The target was an esterase from Gammaproteobacteria.

Target sequence: MYHGSRHRPLIIYFHGGGWTIGDLDTHHPFCMRLAHQTHCTVMSIDYRLAPEHPFPAAHEDAMTASRWIIDNLNALAPNNGEVVIAGDSAGGNLTLATAVRLPDEPRLRGCLMIYPATQHYHAEMRSYTEHAKSGPLTTSIMRWFMDTYLDGLAPADPATEIIFPGKRIPFSGFPRSLLVTAEKDPLRDDGRRLADALQRAGVTVQHEHFFQEVHGFPCSEGPTPGHERFMSLTKAWVEAISAR

Starting binder: MKNKYKLKIISPSKKGLKIDKDKLKYKAEGNANISIRLFQLSDDEDDPDEIRVADLELEKIKD

This is the structural model for those sequences.
């Protein structure tokens, strides 16, 4: 008798919370569901948080954890010798920022980015206005998260490529991606813009938009039809990338 | 610059955790300890849907 985890990548997971809040416990129920539904081993990372540890601490920890796990895949819990990097919100940002700096890593099989933050709020994307107060993440809170984490780093500073890549670091060779966006979300257009940029760079991207959902929906108390669609899409995507 | 790290298992699941300590590589880039929660699908025929949970710490070793 064989089990599915040996035929699945290991998922490296970065929780959301604006680089400022969240921990292993806040996303424990989501990581349980993810492991159960995909049959993947999941490793959720407790990276350093602002304000105690401002930029780039969380991004450094995401890279350290990812490289260590990849280097130890054959010693760690059941997997197929490959990884997926995944995360929601700020964790989706950490996923993007980490994967773009692993361009020659064949064991990195894919990225799951759930309503990722991809730009400074000075970009003034329409969803910041249209959905400023549509759900639990407000534009006001999103600005506070960025100000807190960046700790005085100017938006024009070249170091912002660490958190918001795409100007200087190209996306060619970025892993196959499942990108999830929610309508009632200041970050809706960040995700739409990223999907376009990845597709233009030749990346295979599955972009799934949830018209009825708010920022945070997969981590909310469930199950709901949105949770079921999210997990069904994720399970199918993991199966597809595992089949090669 | 790479530092030496050790893996510390804090709270293993009731069922055997599948980590092969003899194969672990102890060097990594980084300067901070990192806590990790592992979620592992059980291969136990008695509990086929159980997720084993363990807390791990990737702890920097001072030279």
């Amino acid at each position: 008798m064989y089990h599915g985890s040996r035929h699945r990548p290991l998922i490296i997971y970065f929780h959301g919370g604006g680089w400022t809040i969240g921990d292993l416990d806040t996303h424990h129920p989501f990581c349980m569901r993810l492991a159960h539904q995909t049959h993947c081993t999941v490793m959720s990372i407790d990276y350093r948080l602002a304000p105690e540890h401002p930029f780039p601490a969380a991004h450094e920890d995401a890279m350290t954890a990812s490289r260590w796990i990849i280097d130890n895949l054959n010693a760690l819990a059941p997997n197929n010798g490959e990884v997926v990097i995944a995360g929601d919100s700020a964790g989706g940002n950490l996923t993007l920022a980490t994967a773009v700096r692993l361009p020659d890593e064949p064991r990195l099989r894919g990225c799951l980015m759930i309503y990722p933050a991809t730009q400074h709020y000075h970009a003034e994307m329409r969803s910041y206005t249209e959905h400023a107060k549509s759900g639990p993440l407000t534009t006001s809170i999103m600005r506070w998260f960025m100000d807190t984490y960046l700790d005085g780093l100017a938006p024009a500073d070249p170091a912002t490529e660490i958190i918001f890549p795409g100007k200087r670091i190209p996306f060619s060779g970025f892993p196959r991606s499942l990108l999830v966006t929610a309508e009632k979300d200041p970050l809706r257009d960040d995700g739409r813009r990223l999907a376009d940029a990845l597709q233009r760079a030749g990346v295979t991207v599955q972009h799934e938009h949830f018209f009825q959902e708010v920022h945070g929906f997969p981590c909310s108390e469930g199950p709901t039809p949105g949770h079921e669609r999210f997990m069904s899409l994720t399970k199918a995507w993991v199966e597809a990338i595992s089949a090669r | 610059m790479k530092n030496k790290y050790k893996l510390k298992i804090i709270s293993p699941s009731k069922k055997g955790l599948k980590i092969d300590k003899d194969k672990l590589k102890y060097k990594a880039e980084g300067n901070a300890n990192i806590s990790i929660r592992l979620f592992q699908l059980s291969d136990d025929e008695d509990d086929p849907d159980e997720i084993r949970v363990a807390d791990l710490e990737l702890e920097k070793i001072k030279d």

All structures and binding effects described here were predicted by computation, and none is an experimental finding.

## Design 1

Binder Arg37 was changed to Lys and Ile51 to Leu. On the target, Arg37 had formed a salt bridge with Asp25 and hydrogen bonds to His28 and the Leu24 backbone, while Ile51 had rested against Met32, Ala35 and His36. Under this variant, interaction was predicted to be disfavoured, and the starting binder remained the baseline.

Lys37 kept the salt bridge but lost the bond to target Leu24, and Leu51 reached only Met32. Arginine's branched head and isoleucine's shape probably fitted better, though their effects were not separated.

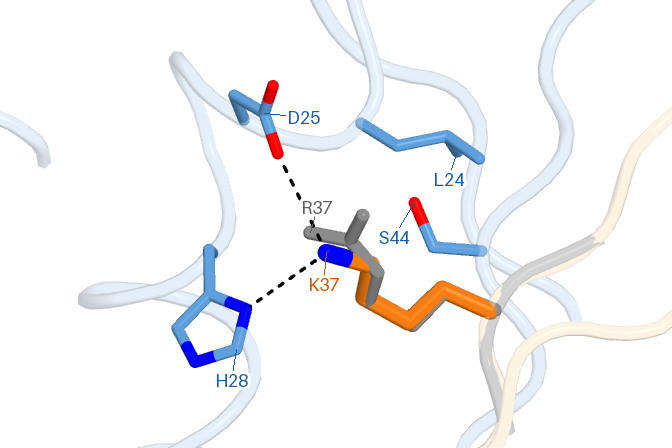
Arg37 to Lys, with the old side chain gray, the new one orange, and target Leu24, Asp25, His28 and Ser44 blue. Here and below, any dashes link polar atoms that lie close in one sampled model; the text follows the consensus of the predictions, so the two can differ.

## Design 2

The binder substitutions were Asp20 to Asn, Ser35 to Lys and Asp43 to Glu. Asp20 and Ser35 had made backbone hydrogen bonds with target Ala75 and Asp46, respectively; Asp43 had no stable partner. Predicted binding held, and the baseline was kept.

Both backbone bonds survived, probably because neither needed the original side chain. Glu43 only grazed target Pro78.

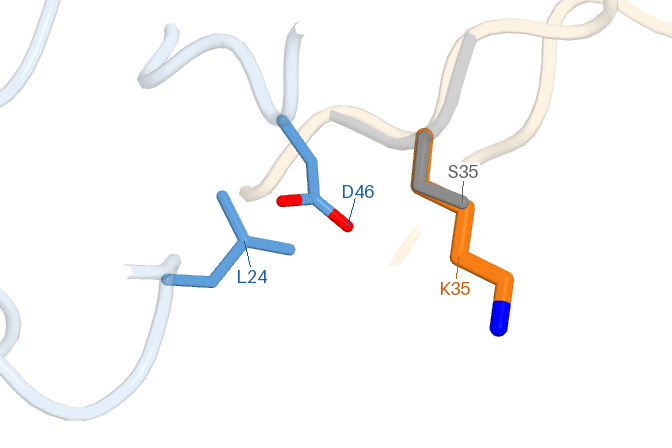
Ser35 to Lys beside target Leu24 and Asp46.

## Design 3

Binder Lys27 to Glu and Asn33 to Asp accompanied Ser35 to Lys. Lys27 had brushed target Trp68, Asn33 had no lasting contact, and Ser35 had paired with target Asp46. The variant performed on par with the baseline in the prediction and was not adopted.

Lys35 leaned on target Leu24 and preserved the backbone pairing, while the acidic side chains found no new partners.

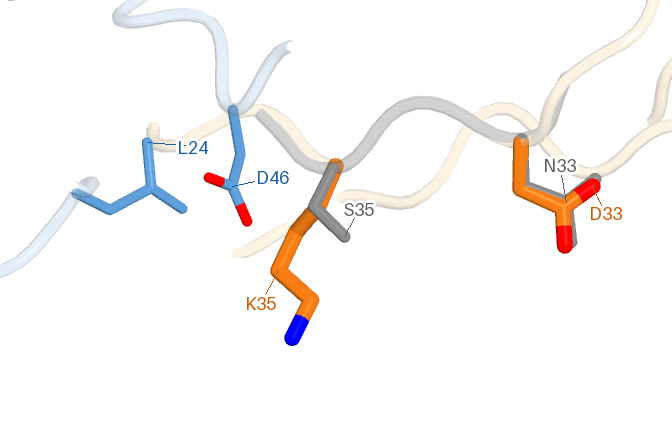
Ser35 to Lys and Asn33 to Asp, with target Leu24 and Asp46.

## Design 4

This design changed binder Glu29 to His, Ile36 to Ala and Arg37 to Lys. On the target, the Glu29 backbone had bonded to Thr64, Ile36 had covered Met43 and Ile45, and the Arg37 side chain had engaged Leu24, Asp25 and His28. With these substitutions, the modelled interaction was disfavoured.

His29 kept its backbone bond, but Ala36 fell short of Ile45, and Lys37 again missed the target Leu24 backbone. Binder Lys18 also let go of target Ala77 and Pro78. Poorer hydrophobic packing and lost hydrogen bonds may both have contributed.

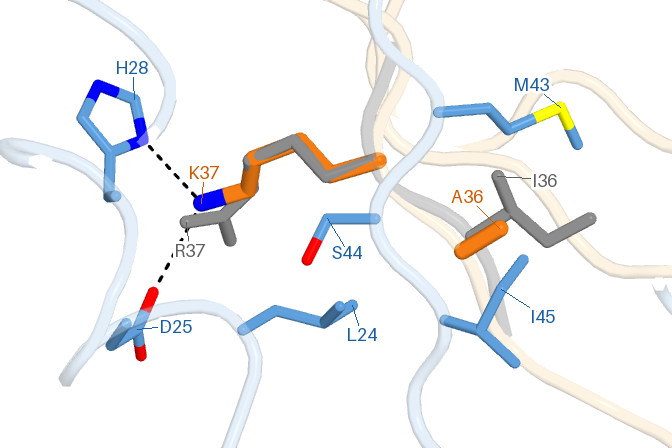
Arg37 to Lys and Ile36 to Ala among target Leu24, Asp25, His28, Met43, Ser44 and Ile45.

## Design 5

Binder Glu29 went to Asp, Asp43 to Glu and Glu57 to Ile. Only Glu29 had made a steady contact, through its backbone to target Thr64. Predicted binding improved, and this design became the baseline.

Asp29 hydrogen-bonded to Thr64 and formed a salt bridge with target Arg67, Glu43 paired with target Arg6, and Ile57 stayed out of contact. Adjusting the reach of the acidic loop residues plausibly helped them meet the arginines. No substitution could take sole credit, and Glu43 had brought no predicted gain in design 2.

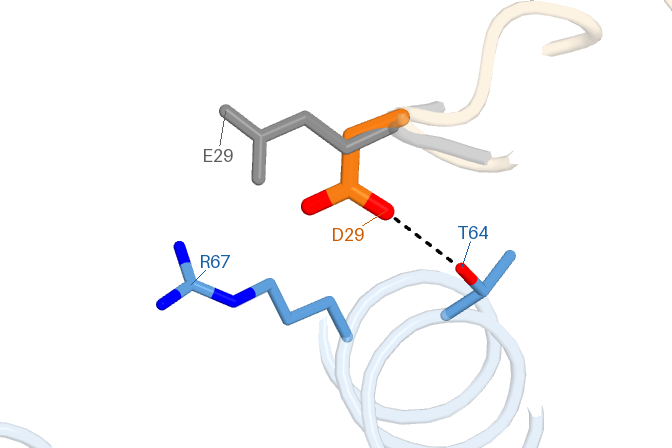
Glu29 to Asp with target Thr64 and Arg67.

## Design 6

Binder Ser35 to Lys was combined with Leu38 to Ile in the same strand. Ser35 had paired with target Asp46, and Leu38 had lain against target Met43 and Ala77. The variant was predicted to match the new baseline, which stayed in place.

Lys35 reached target Leu24, while Ile38 kept Met43 and traded Ala77 for target Thr41, apparently an even exchange.

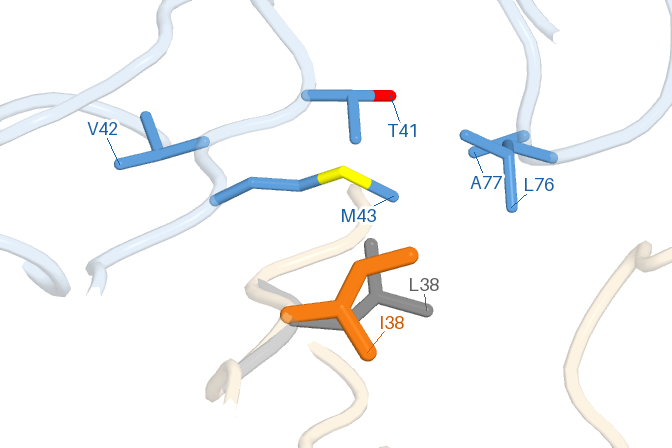
Leu38 to Ile near target Thr41, Met43 and Ala77.

## Design 7

The binder substitutions were Lys23 to Glu and Ser35 to Pro. Lys23 had skimmed target Asn72, Asn74 and Ala75, and Ser35 had bonded to target Asp46. Under this variant, interaction was computed to be less favourable.

Glu23 settled against Ala75 and Pro35 retained the backbone bond, but binder Leu24 and Ile36 lost touch with target Leu76 and Trp68, respectively. Proline's rigid ring may have strained the strand, although Glu23 could also have been responsible.

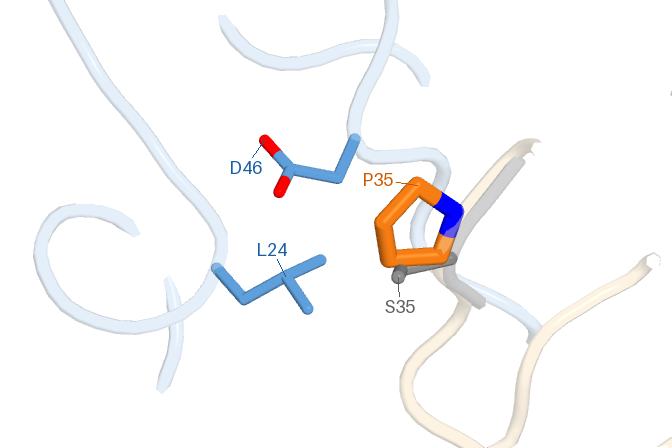
Ser35 to Pro beside target Leu24 and Asp46.

## Design 8

Binder Asp20 was changed to Glu, Leu38 to Gln and Ile51 to Tyr. On the target, Asp20 had held Ala75, Leu38 had touched Met43 and Ala77, and Ile51 had met Met32, Ala35 and His36. Predicted binding worsened sharply.

Tyr51 kept the same partners, but Glu20 lost Ala75 and Gln38 moved from Ala77 to target Thr41. Binder Leu24 also came off target Trp68 and Asn72. A loosened binder loop was a likely cause, perhaps compounded by a polar amide beside Met43.

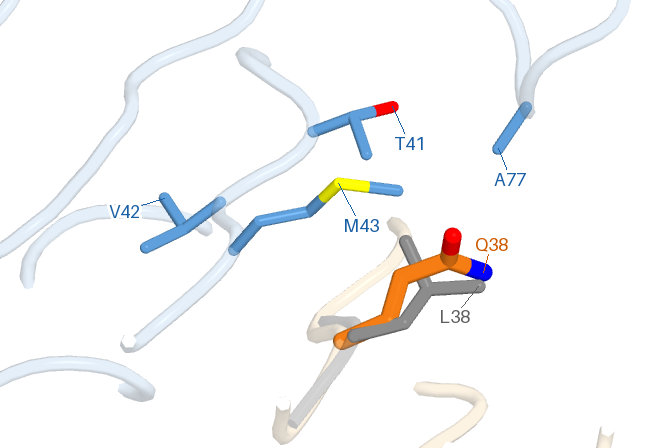
Leu38 to Gln with target Thr41, Val42, Met43 and Ala77.

## Design 9

Binder Arg37 to Thr came with Ile51 to Val. The arginine had linked target Leu24, Asp25 and His28, and the isoleucine had spanned target Met32, Ala35 and His36. Against the target, this variant was predicted to perform far worse than the baseline.

Thr37 still touched target Leu24 and paired with the Ser44 backbone, but the salt bridge and side-chain hydrogen bonds were gone. Val51 lost Ala35. Both side chains were probably too short, and threonine also lacked the charge to complement Asp25.

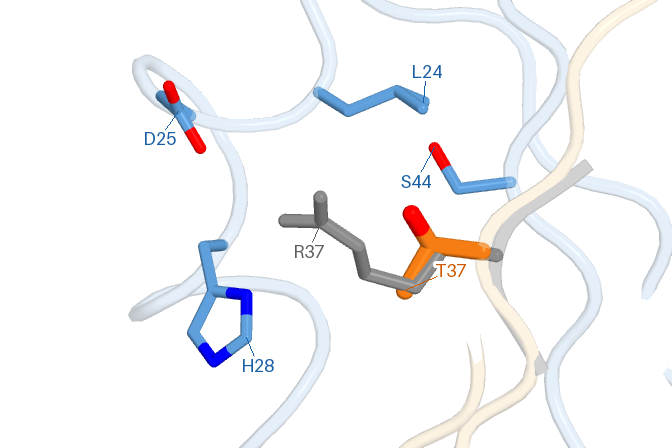
Arg37 to Thr with target Leu24, Asp25, His28 and Ser44.

## Design 10

This design changed binder Leu7 to Arg, Asp20 to Leu and Ala32 to Leu. The old residues had contacted target Trp68, Ala75 and Arg48, respectively. Under these substitutions, interaction was strongly disfavoured in the model.

The binder shifted on the target, and none of the new residues made a stable contact. Charge at a hydrophobic site, a changed loop shape or extra bulk at position 32 could each have displaced it.

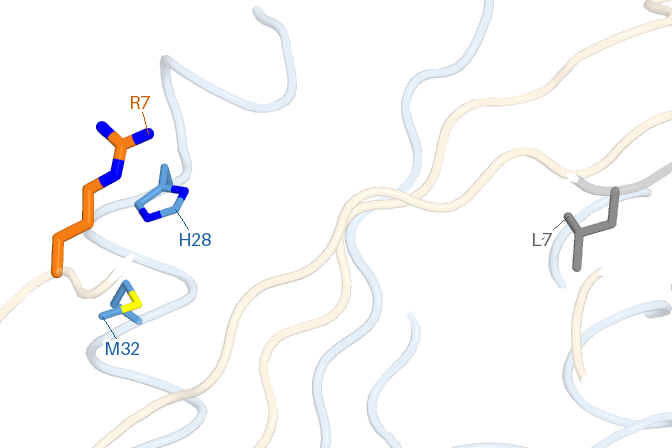
Leu7 to Arg with target His28 and Met32, the old binder overlaid on the new pose.

## Design 11

Binder Asn33 went to Asp, Ser35 to Lys and Glu45 to Pro. Of these, only Ser35 had a steady partner, target Asp46. Computed binding held level, so the baseline stood.

Lys35 added contact with target Leu24, while Asp33 and Pro45 remained unengaged. Packing gains and losses elsewhere may have cancelled out.

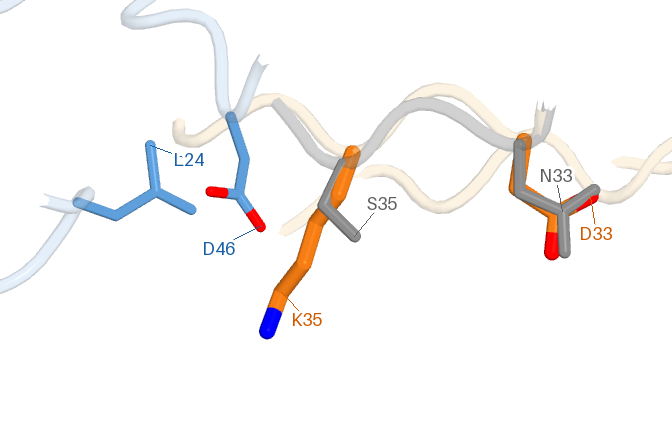
Ser35 to Lys and Asn33 to Asp, shown with target Leu24 and Asp46.

## Design 12

The binder loop substitutions were Lys18 to Arg and Leu24 to Pro. Lys18 had bonded to the target Ala77 backbone and touched Pro78, while binder Leu24 had nestled among target Trp68, Asn72, Ala75 and Leu76. The variant was expected to perform worse than the baseline.

Neither new residue held a contact. The backbone of binder Lys25 lost its bonds to Trp68 and Asn72, and binder Asp29 lost its salt bridge. Proline may have both removed a hydrophobic anchor and bent the loop away, though its effect was not isolated.

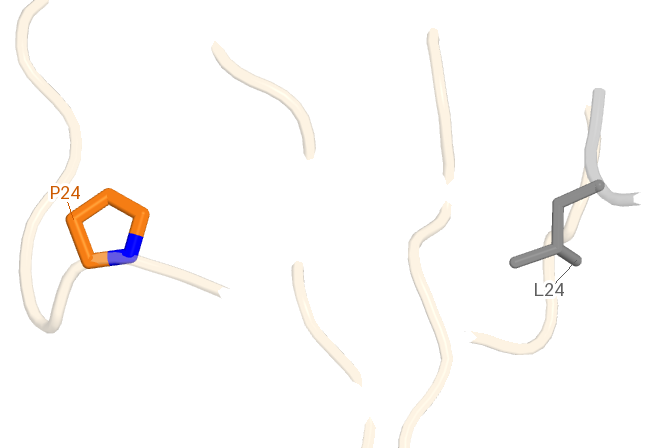
Binder Leu24 to Pro, with the old binder superimposed on the new pose.

## Design 13

Binder Lys27 was changed to Glu and Arg52 to Tyr. Lys27, in a loop, had only brushed target Trp68, and Arg52, in a strand, had no persistent contact. Under this variant, interaction was predicted to be favoured, and both substitutions entered the baseline.

Glu27 still just grazed Trp68, and Tyr52 found no partner. Binder Ile36 gained target Ile69, while binder Leu7 left Trp68. These contacts did not clearly explain the improvement.

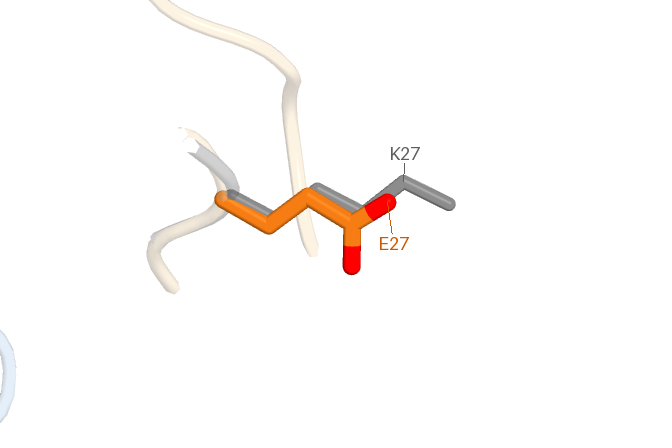
A close view of binder Lys27 to Glu.

## Design 14

Binder Ser13 to Asp was paired with Ser35 to Lys. Ser13 had no regular partner, and Ser35 had bonded to the target Asp46 backbone. Predicted binding was essentially unchanged, and neither substitution was kept.

Asp13 stayed free, and Lys35 lay against target Leu24 and Asp46. Binder Arg37 lost its bond to the target Leu24 backbone, possibly offsetting the added packing.

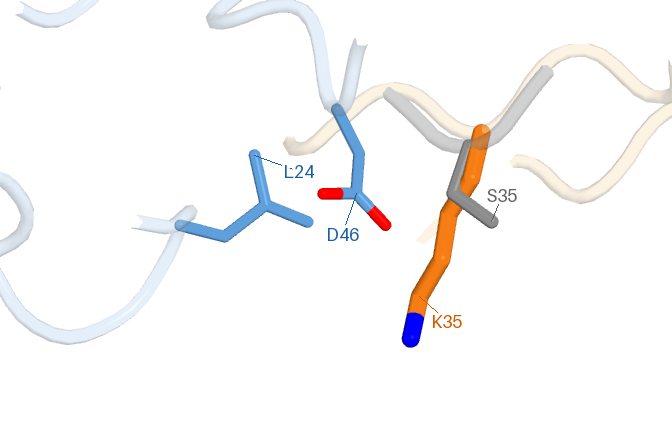
Ser35 to Lys alongside target Leu24 and Asp46.

## Design 15

Binder Leu24 went to Ile and Phe39 to Arg. The leucine had touched target Trp68, Asn72, Ala75 and Leu76, and the phenylalanine had sat against target His28, Cys31, Met32 and Val42. The variant performed worse than the baseline in the prediction.

Ile24 lost Asn72. Arg39 kept the ring's neighbours and hydrogen-bonded to target His28 and Ser44, but binder Arg37 lost its own bond to His28. The largely hydrophobic patch probably suited an aromatic ring better than a charge, although Ile24 may have shared the cost.

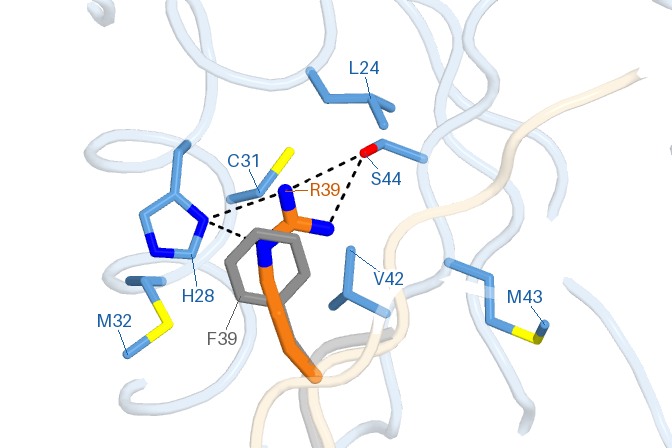
Phe39 to Arg among target His28, Cys31, Met32, Val42 and Ser44.

## Design 16

Binder Ser35 to Lys came with Glu59 to Lys. Ser35 had paired with target Asp46, and Glu59 had no steady contact. The modelled interaction was unaffected, leaving the baseline as it was.

Lys35 again touched target Leu24 and Asp46. Lys59 engaged nothing, which likely explained why the charge reversal was tolerated.

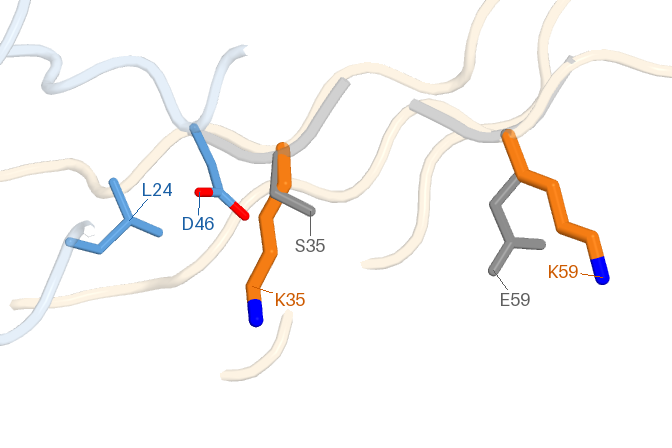
Ser35 to Lys and Glu59 to Lys, with target Leu24 and Asp46.

## Design 17

The binder substitutions were Ser35 to Ile and Leu38 to His. Ser35 had bonded to target Asp46, and Leu38 had contacted target Met43 and Ala77. Binding was predicted to hold, and the baseline was retained.

Ile35 preserved the backbone bond and rested on Asp46, while His38 kept only Met43. The Ala77 contact from position 38 again appeared dispensable.

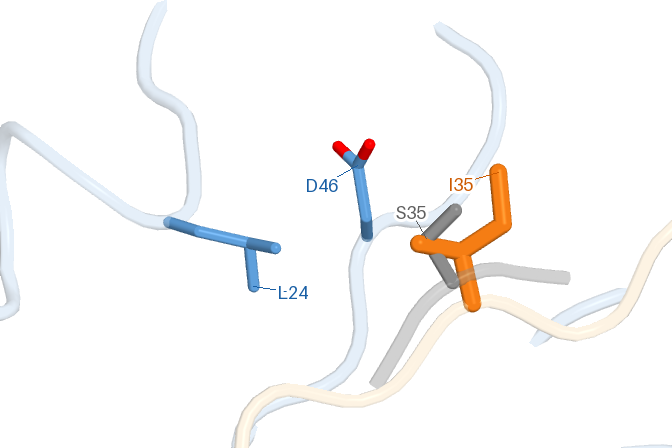
Ser35 to Ile beside target Leu24 and Asp46.

## The final design and what the predictions favoured

Design 13 was the best overall, with predicted binding far better than that of the starting binder. It carried Lys27 to Glu, Glu29 to Asp, Asp43 to Glu, Arg52 to Tyr and Glu57 to Ile.

Final binder: MKNKYKLKIISPSKKGLKIDKDKLKYEADGNANISIRLFQLSEDEDDPDEIYVADLILEKIKD

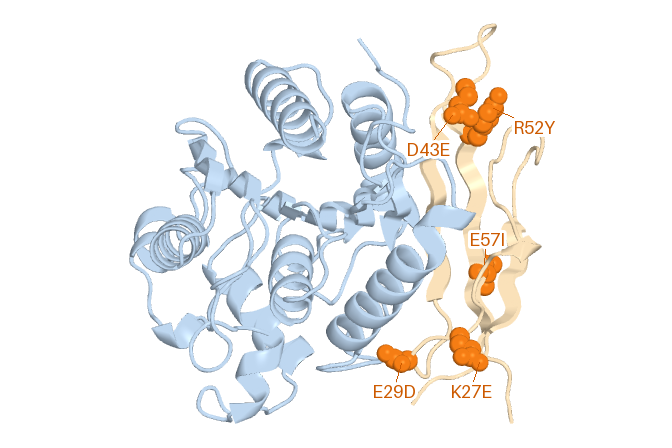
The final complex, with the target pale blue, the binder pale orange and the side chains that differ from the start as orange spheres.

The predictions favoured a binder strand whose positions 35, 37 and 39 paired, backbone to backbone, with target Asp46, Ser44 and Val42. Along it, they preferred a sizeable hydrophobic residue such as Ile36 against target Met43, Ile45, Trp68 and Ile69, the long, positive Arg37 at target Asp25 and His28, and the aromatic Phe39 over target Cys31, Met32 and Val42. Binder Ile51 suited the target helix at Met32, Ala35 and His36.

They also favoured a binder loop anchored by hydrophobic Leu24 near target Trp68, with backbone hydrogen bonds from binder Lys18, Asp20 and Lys25. Acidic residues near target arginines accompanied a gain: binder Glu43 still paired with target Arg6 in the final model, although the Asp29 salt bridge was no longer among the steady contacts. Binder position 35 accepted Ser, Lys or Ile, position 38 Leu, Ile or His, and position 20 Asp or Asn.

Because substitutions were always made together, the evidence against any one was indirect. With that caution, the predictions favoured avoiding shorter side chains at binder positions 36 and 37, arginine at 7 or 39, proline at 24 or 35, Glu or Leu at 20, Gln at 38, and replacement of Ile51.